Researcher: The target is the bacterial response regulator rcp1.

Target sequence: MVSNISRVLLVEDNPAHAKLMMRTLREFGESLDIDHVTDGEAALAYLFRINEFQHKNKLPHLVLLDLRIPKFDGLTVLGRIKQDPVLKQIPVVILTTSDADSDIRGASDRFANSYLVKPIEYVQFVNLMRSVGAYWTKLNQTPSP

Starting binder: SPSSFFSSAYLILAKIIYALATQFLESAGPKNPRARRRVIREADRVLRELAKKNPEARRVYRKFKRFARRYQ

Predicted complex (target, then binder):
């Protein structure tokens, strides 16, 4: 009954892209709390409870992370999250326009939970759905004790 | 250990998948009806599976099904 509010940290420097994503994520009601930051320094300050975020008492359930952001770039932010014993448990989904092999490998090497390239063709969309299906819909199948 | 983060993550991901699919179909979208049906089928499959993982994602799945009728 009391708040099962899902929490998202959106890391995106383009204000139009951020507004569109937040509007879409909120479309389905009030079960989602979105905090938005615009650069890598703010993302780390948020996650480590520094500066204006000292009083945040709940971690996000998911970080939605663009790679192309100012200050500390997205791969640096991702690496810092996954190196921390507590923060590494938070799923980090990369959502970016970059399909460069070096960025995909860099995210994989730093243990991103998904890498979502915004599709421009239907084949890219189909491949994206297969990747999501392979990882997220089969990840937590419960074994028998 | 990852259970509480992943329960919410399934819902959030369902919303992201909904956004990507609907924006793709509305903006450029495949003009080929066969390709369009394939896009819808793949998104439906993923959203249906996510709804099994988190019951709140059922609302996202149902809304996607209503949206997709416009493209069938």
């Amino acid at each position: 009954m009391v708040s099962n509010i899902s929490r998202v940290l959106l890391v995106e420097d383009n204000p139009a892209h951020a507004k569109l994503m937040m509007r879409t994520l909120r479309e389905f009601g009030e079960s989602l709390d979105i905090d938005h930051v615009t650069d890598g320094e703010a993302a780390l300050a948020y996650l480590f409870r520094i500066n204006e975020f000292q009083h945040k008492n709940k971690l996000p359930h998911l970080v939605l992370l663009d790679l192309r952001i100012p200050k500390f770039d997205g791969l640096t932010v991702l690496g810092r999250i996954k190196q921390d014993p507590v923060l590494k448990q938070i799923p980090v989904v990369i959502l970016t326009t970059s399909d460069a092999d070096s960025d995909i490998r860099g995210a994989s090497d730093r243990f991103a939970n998904s890498y979502l390239v915004k599709p421009i063709e239907y084949v890219q969309f189909v491949n994206l759905m297969r990747s999501v299906g392979a990882y997220w819909t089969k990840l937590n199948q419960t074994p028998s004790p | 250990s990852p259970s509480s983060f992943f329960s919410s993550a399934y819902l959030i991901l369902a919303k992201i998948i909904y956004a990507l699919a609907t924006q793709f179909l509305e903006s450029a979208g495949p003009k080929n009806p066969r390709a369009r049906r394939r896009v819808i089928r793949e998104a439906d499959r993923v959203l249906r599976e996510l709804a099994k993982k988190n019951p709140e994602a059922r609302r996202v799945y149902r809304k996607f099904k209503r949206f997709a009728r416009r493209y069938q």

All structures and changes in binding here are predictions, not measurements.

What does A to I at binder position 9 do?

Modeller: It is predicted to diminish binding. A9, in helix 1, rests against target W136, and the variant has no reliable pose. The larger, branched isoleucine may not fit there.

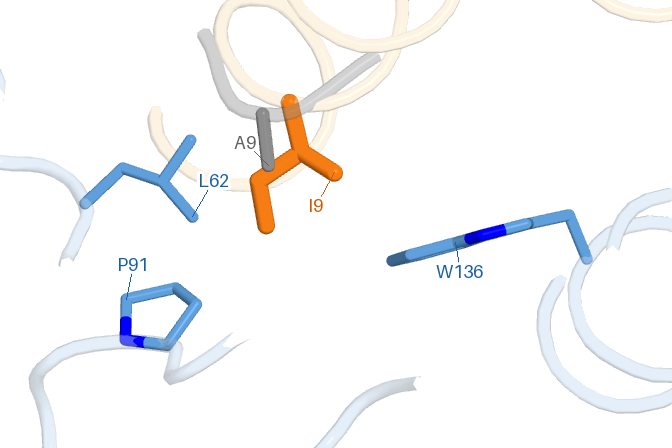
A to I at position 9, with the old side chain gray, the new one orange, and target L62, P91 and W136 blue. In every panel, a dashed line is a polar contact in that particular model; only those that persist from model to model count as bonds in the text.

Researcher: What about F to A at position 6, L to R at 13 and L to Y at 50?

Modeller: The predicted effect is strongly negative. In the parent, F6 and L13 both meet target W136, while L50 touches target T137. The variant cannot be placed confidently. Removing a ring and putting charge into a nonpolar patch could both hurt.

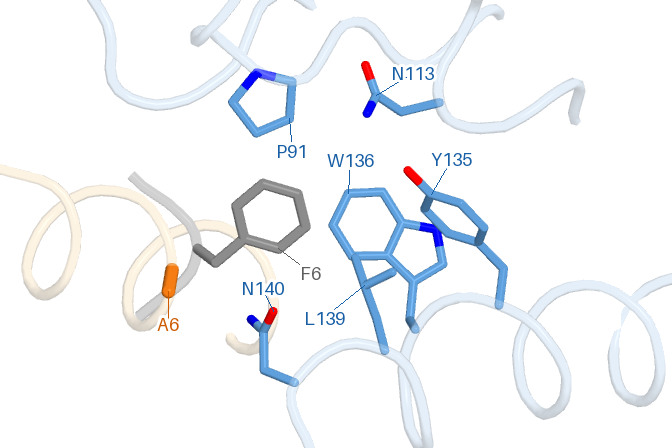
F to A at position 6, overlaid on the parent's pose near target P91 and W136.

Researcher: And Y to L at position 10, L to E at 20 and F to H at 24?

Modeller: This variant is predicted to bind far more weakly, with no dependable pose. The parent's Y10 hydrogen-bonds to target N140, its L20 grazes target F125 and L128, and its F24 lies against target I120, E121 and Y122. Glutamate and histidine may be too polar for that largely hydrophobic region.

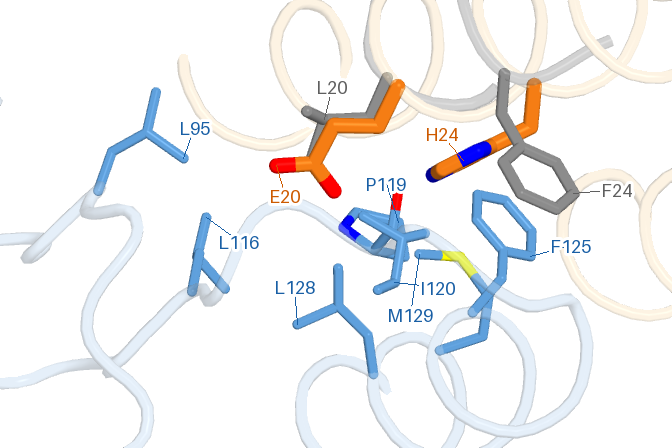
F to H at position 24 and L to E at 20, overlaid near target I120, F125 and L128.

Researcher: How about Y to D at position 18, R to Y at 59 and V to T at 60?

Modeller: Together they are predicted to be highly deleterious. Binder Y18 and V60 gather around target F28 from helices 1 and 3, with binder R59 at the fringe. The new arrangement is uncertain, but aspartate and threonine probably cover that ring poorly.

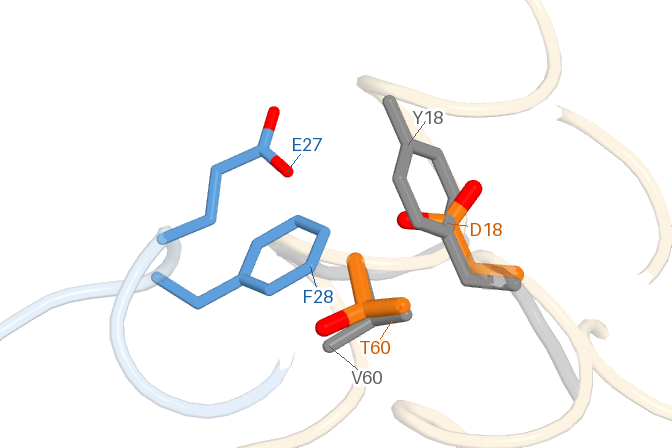
Y to D at position 18 and V to T at 60, overlaid near target E27 and F28.

Researcher: What happens with V to R at position 46?

Modeller: It is predicted to diminish binding sharply. V46, in helix 2, contacts target M129. No clear pose emerges with arginine, whose length and charge likely clash with this nonpolar spot.

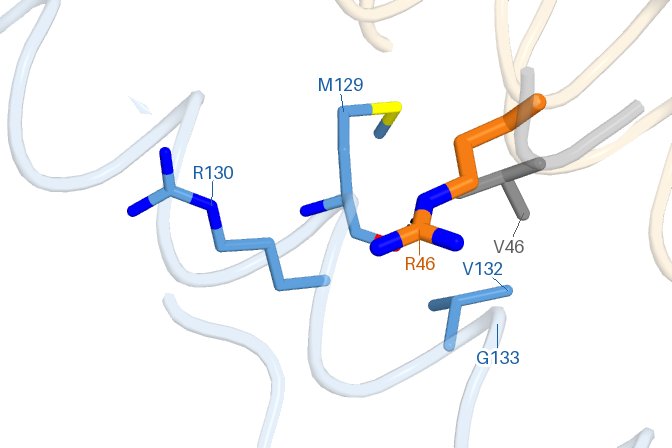
V to R at position 46, beside target M129, R130 and V132.

Researcher: And Y to R at position 18, F to H at 24 and A to M at 35?

Modeller: The predicted effect is large and negative, and the pose is unresolved. In the parent, Y18 meets target F28, while F24 and A35 meet target Y122. Replacing the aromatics with more polar groups may be the cost, though no edit is isolated.

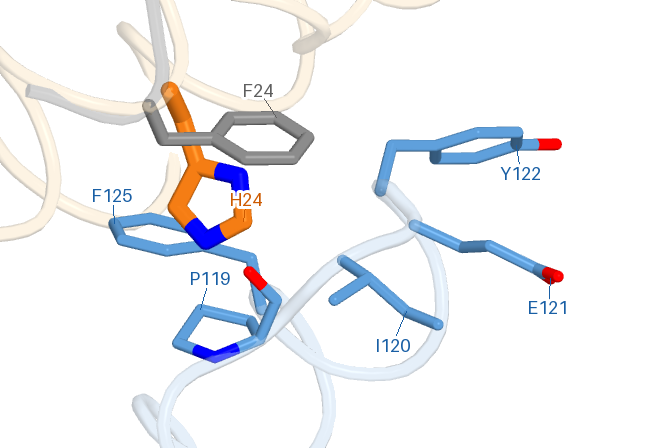
F to H at position 24, overlaid near target I120, E121 and Y122.

Researcher: What of S to Y at position 8, A to D at 21 and A to W at 43?

Modeller: That variant is predicted to bind much more weakly and lacks a trustworthy pose. Binder S8 hydrogen-bonds to target S6, and both alanines sit against target F125. These small residues probably allow a close approach that bulk or charge would obstruct.

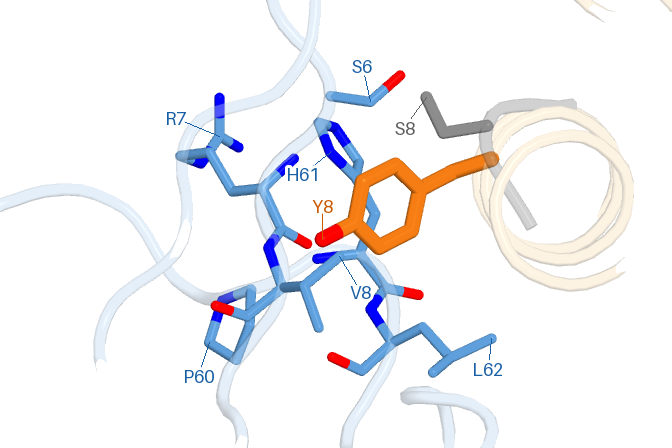
S to Y at position 8, overlaid near target S6 and H61.

Researcher: How about L to Y at position 20, A to Q at 35 and K to R at 63?

Modeller: These are predicted to boost binding, and the variant becomes the parent. Where binder L20 only grazes the surface, Y20 reaches target M21, L95, K118, P119 and L128. Binder Q35 still meets target Y122, and binder R63 keeps the salt bridge to target E27 and the contact with F28. Some packing shifts elsewhere. Tyrosine filling unused space is a plausible explanation, but the edits share the credit.

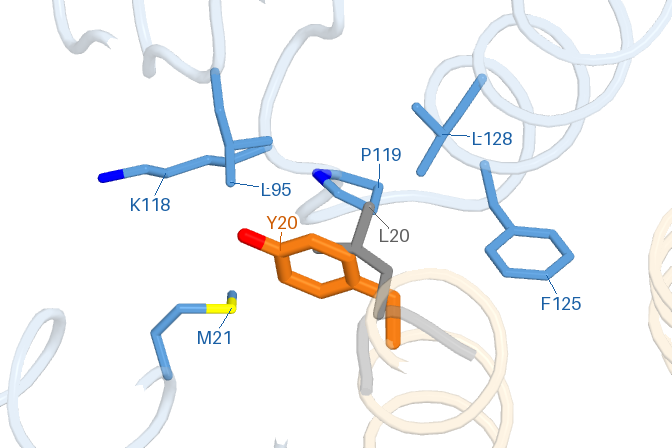
L to Y at position 20, among target M21, L95, K118, P119 and L128.

Researcher: And L to H at position 11, I to P at 17 and R to V at 63?

Modeller: They are predicted to be severely deleterious, leaving no reliable pose. The parent's L11 hardly touches the target, but its I17 contacts target L128 and M129. Proline there probably distorts helix 1, and valine at 63 cannot form a salt bridge with target E27.

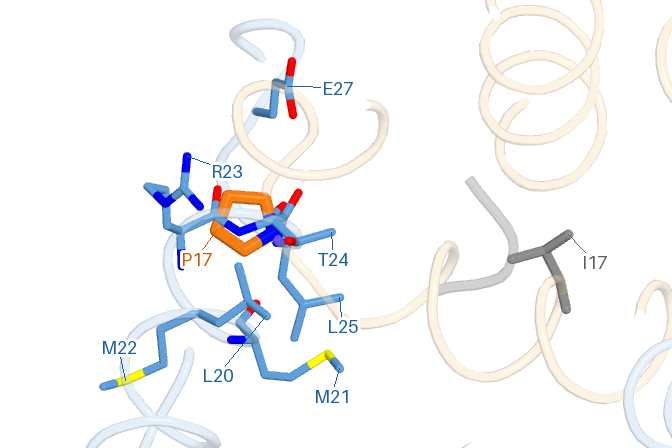
I to P at position 17, overlaid on the parent's pose with target M21, T24 and L25.

Researcher: What does I to K at position 12 do?

Modeller: It is predicted to diminish binding greatly. Binder I12 nestles against target V8 and L62. The variant's placement is uncertain, but burying a charge among these hydrophobic side chains is likely costly.

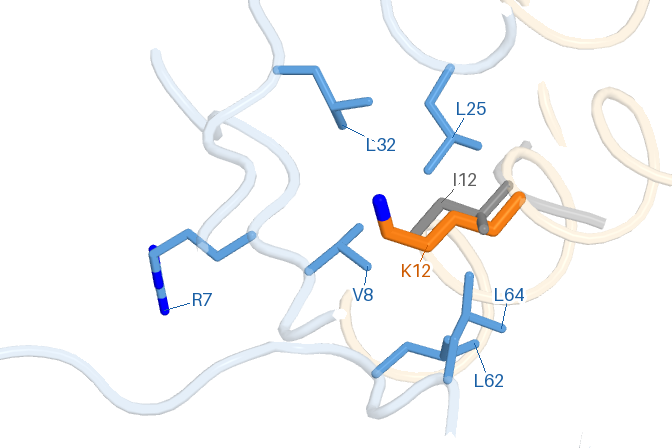
I to K at position 12, overlaid near target V8 and L62.

Researcher: What about Y to D at position 10, L to F at 11 and V to A at 39?

Modeller: The predicted effect is strongly negative, with no settled pose. Binder Y10 covers target W136, binder L11 brushes target S6, and binder V39 meets target Y122 and F125. Lost packing against those aromatic rings could explain it.

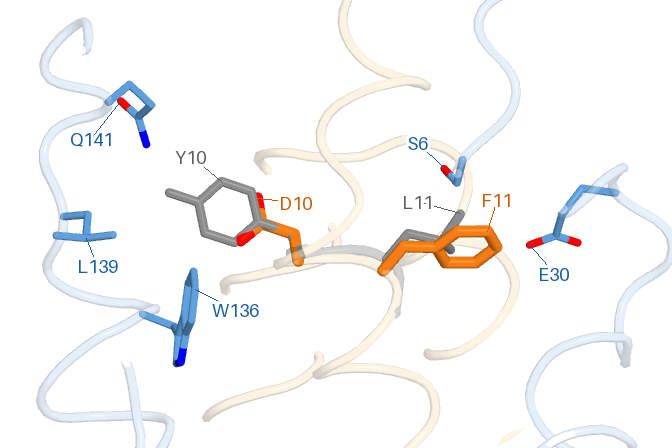
Y to D at position 10 and L to F at 11, overlaid near target S6 and W136.

Researcher: And K to E at position 53?

Modeller: This variant is predicted to bind far more weakly and cannot be placed reliably. K53, in helix 2, touches target T137 and hydrogen-bonds to the backbone of target L139. Glutamate reverses the charge and cannot donate that bond, which may account for the drop.

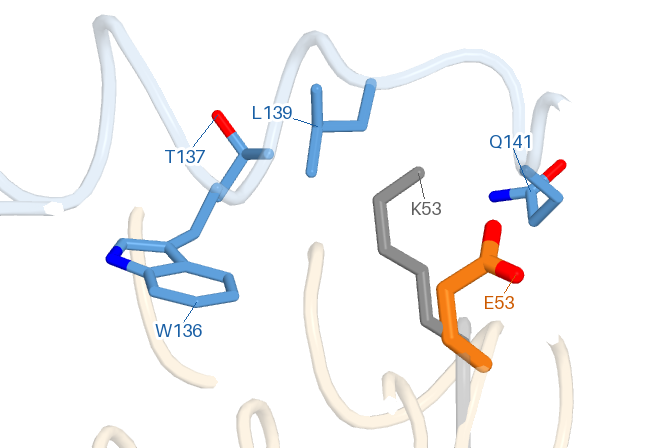
K to E at position 53, overlaid near target T137 and L139.

Researcher: What of F to L at position 24, Q to R at 35 and R to K at 45?

Modeller: The combination is predicted to be very deleterious. Binder F24 and Q35 both contact target Y122, while binder R45 is peripheral. Losing the phenylalanine ring may matter, but without a dependable pose or separate edits, that is a guess.

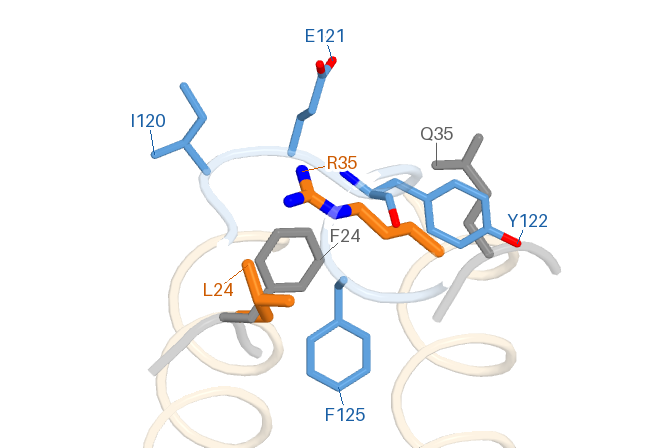
F to L at position 24 and Q to R at 35, overlaid near target E121 and Y122.

Researcher: What happens with R to N at position 45?

Modeller: It is predicted to boost binding greatly, making this the new parent. Binder R45 only skims target M129 and G133, and N45 has no steady target contact. Elsewhere, binder A9 gains target P91 and binder I12 gains target L25 and L64, while binder Y20, V46 and L50 lose some packing. These contacts do not clearly explain so large a gain.

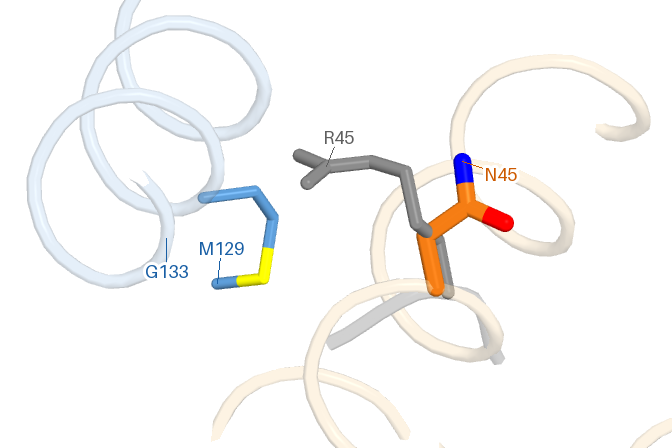
R to N at position 45, with target M129 and G133.

Researcher: And S to L at position 8?

Modeller: The predicted effect is negative. Leucine touches target S6 and H61 but loses serine's hydrogen bond to S6. Binder I12, I16 and Q23 also lose contacts, although binder V46 regains target V132. A small polar side chain seems to suit this position.

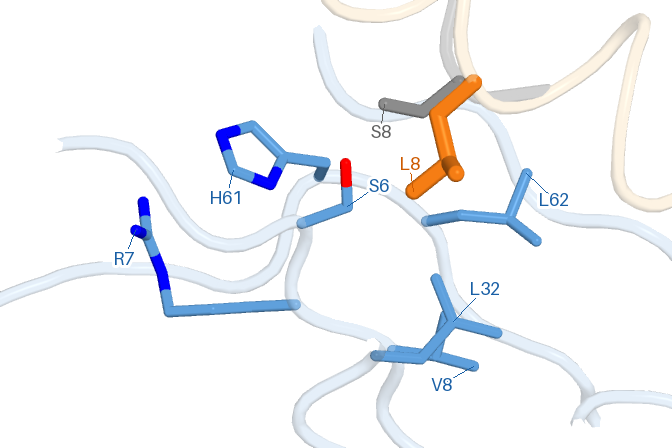
S to L at position 8, beside target S6 and H61.

Researcher: How about S to E at position 4, L to F at 11 and V to A at 39?

Modeller: They are predicted to be neutral overall, so the parent stays. Binder E4, in a loop, gains a hydrogen bond to target H61, and binder F11 leans on target E30. Binder A39 keeps target F125 but loses Y122, so gains and losses may cancel. The same edits at 11 and 39 appear earlier with Y to D at position 10, making that aspartate the likelier culprit there, though the parents differ.

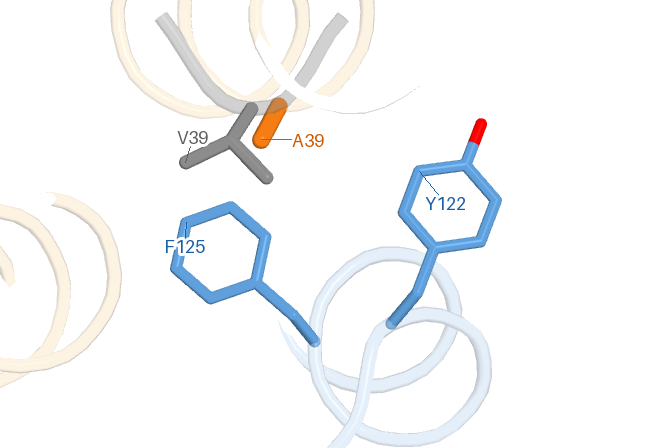
V to A at position 39, beside target Y122 and F125.

Researcher: What does A to K at position 21 do?

Modeller: It is predicted to diminish binding sharply. Binder A21 sits against target F125. With lysine the binder takes a different pose, where K21 touches target L116 and hydrogen-bonds to the backbone of target Y115. The original site probably cannot accommodate a long, charged side chain.

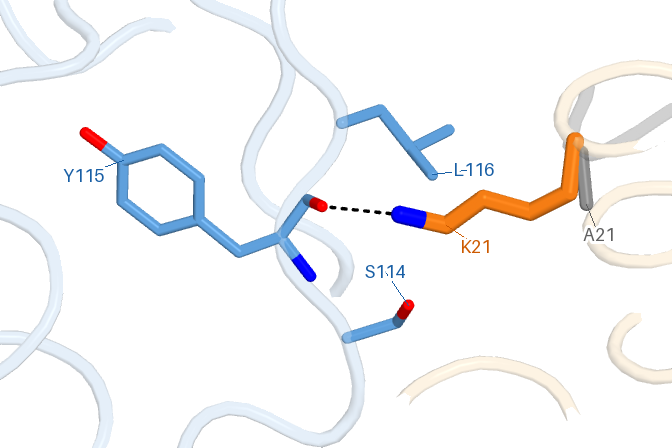
A to K at position 21, with the parent laid onto the new pose near target Y115 and L116.

Researcher: Which design comes out best?

Modeller: The one carrying L to Y at position 20, A to Q at 35, R to N at 45 and K to R at 63. It is predicted to bind far more tightly than the start, with a confidently modelled interface.

Final binder: SPSSFFSSAYLILAKIIYAYATQFLESAGPKNPRQRRRVIREADNVLRELAKKNPEARRVYRRFKRFARRYQ

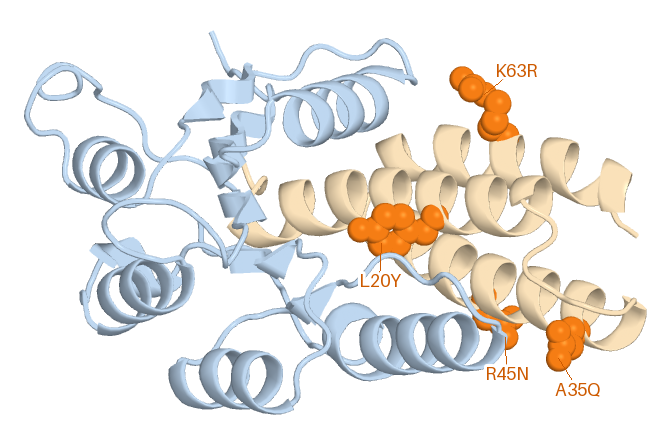
The final complex, with the target pale blue, the binder pale orange and side chains that differ from the start as orange spheres.

Researcher: What does this target want from a binder?

Modeller: The predictions favor a broad hydrophobic face centered on helix 1. Binder F5, F6, Y10 and L13 cover the region around target P91 and W136, while binder I12 and I16 supply aliphatic packing near target L64. Aromatics at binder 20 and 24 suit the target stretch from K118 to Y122. Binder Y18 and V60 cover target F28, and binder I17 and V46 cover target M129.

They also favor small residues where space appears tight, notably alanine at binder 9 and 21 and a hydrogen-bonding serine at 8. Lysine is preferred over glutamate at binder 53, and asparagine over arginine at 45, while a positive residue at 63 pairs with target E27.

They disfavor long, charged side chains at binder 12, 21 and 46, and added bulk at 8 and 9. Proline within helix 1 and removal of the interface aromatics also look unfavorable, though that evidence comes only from combined edits.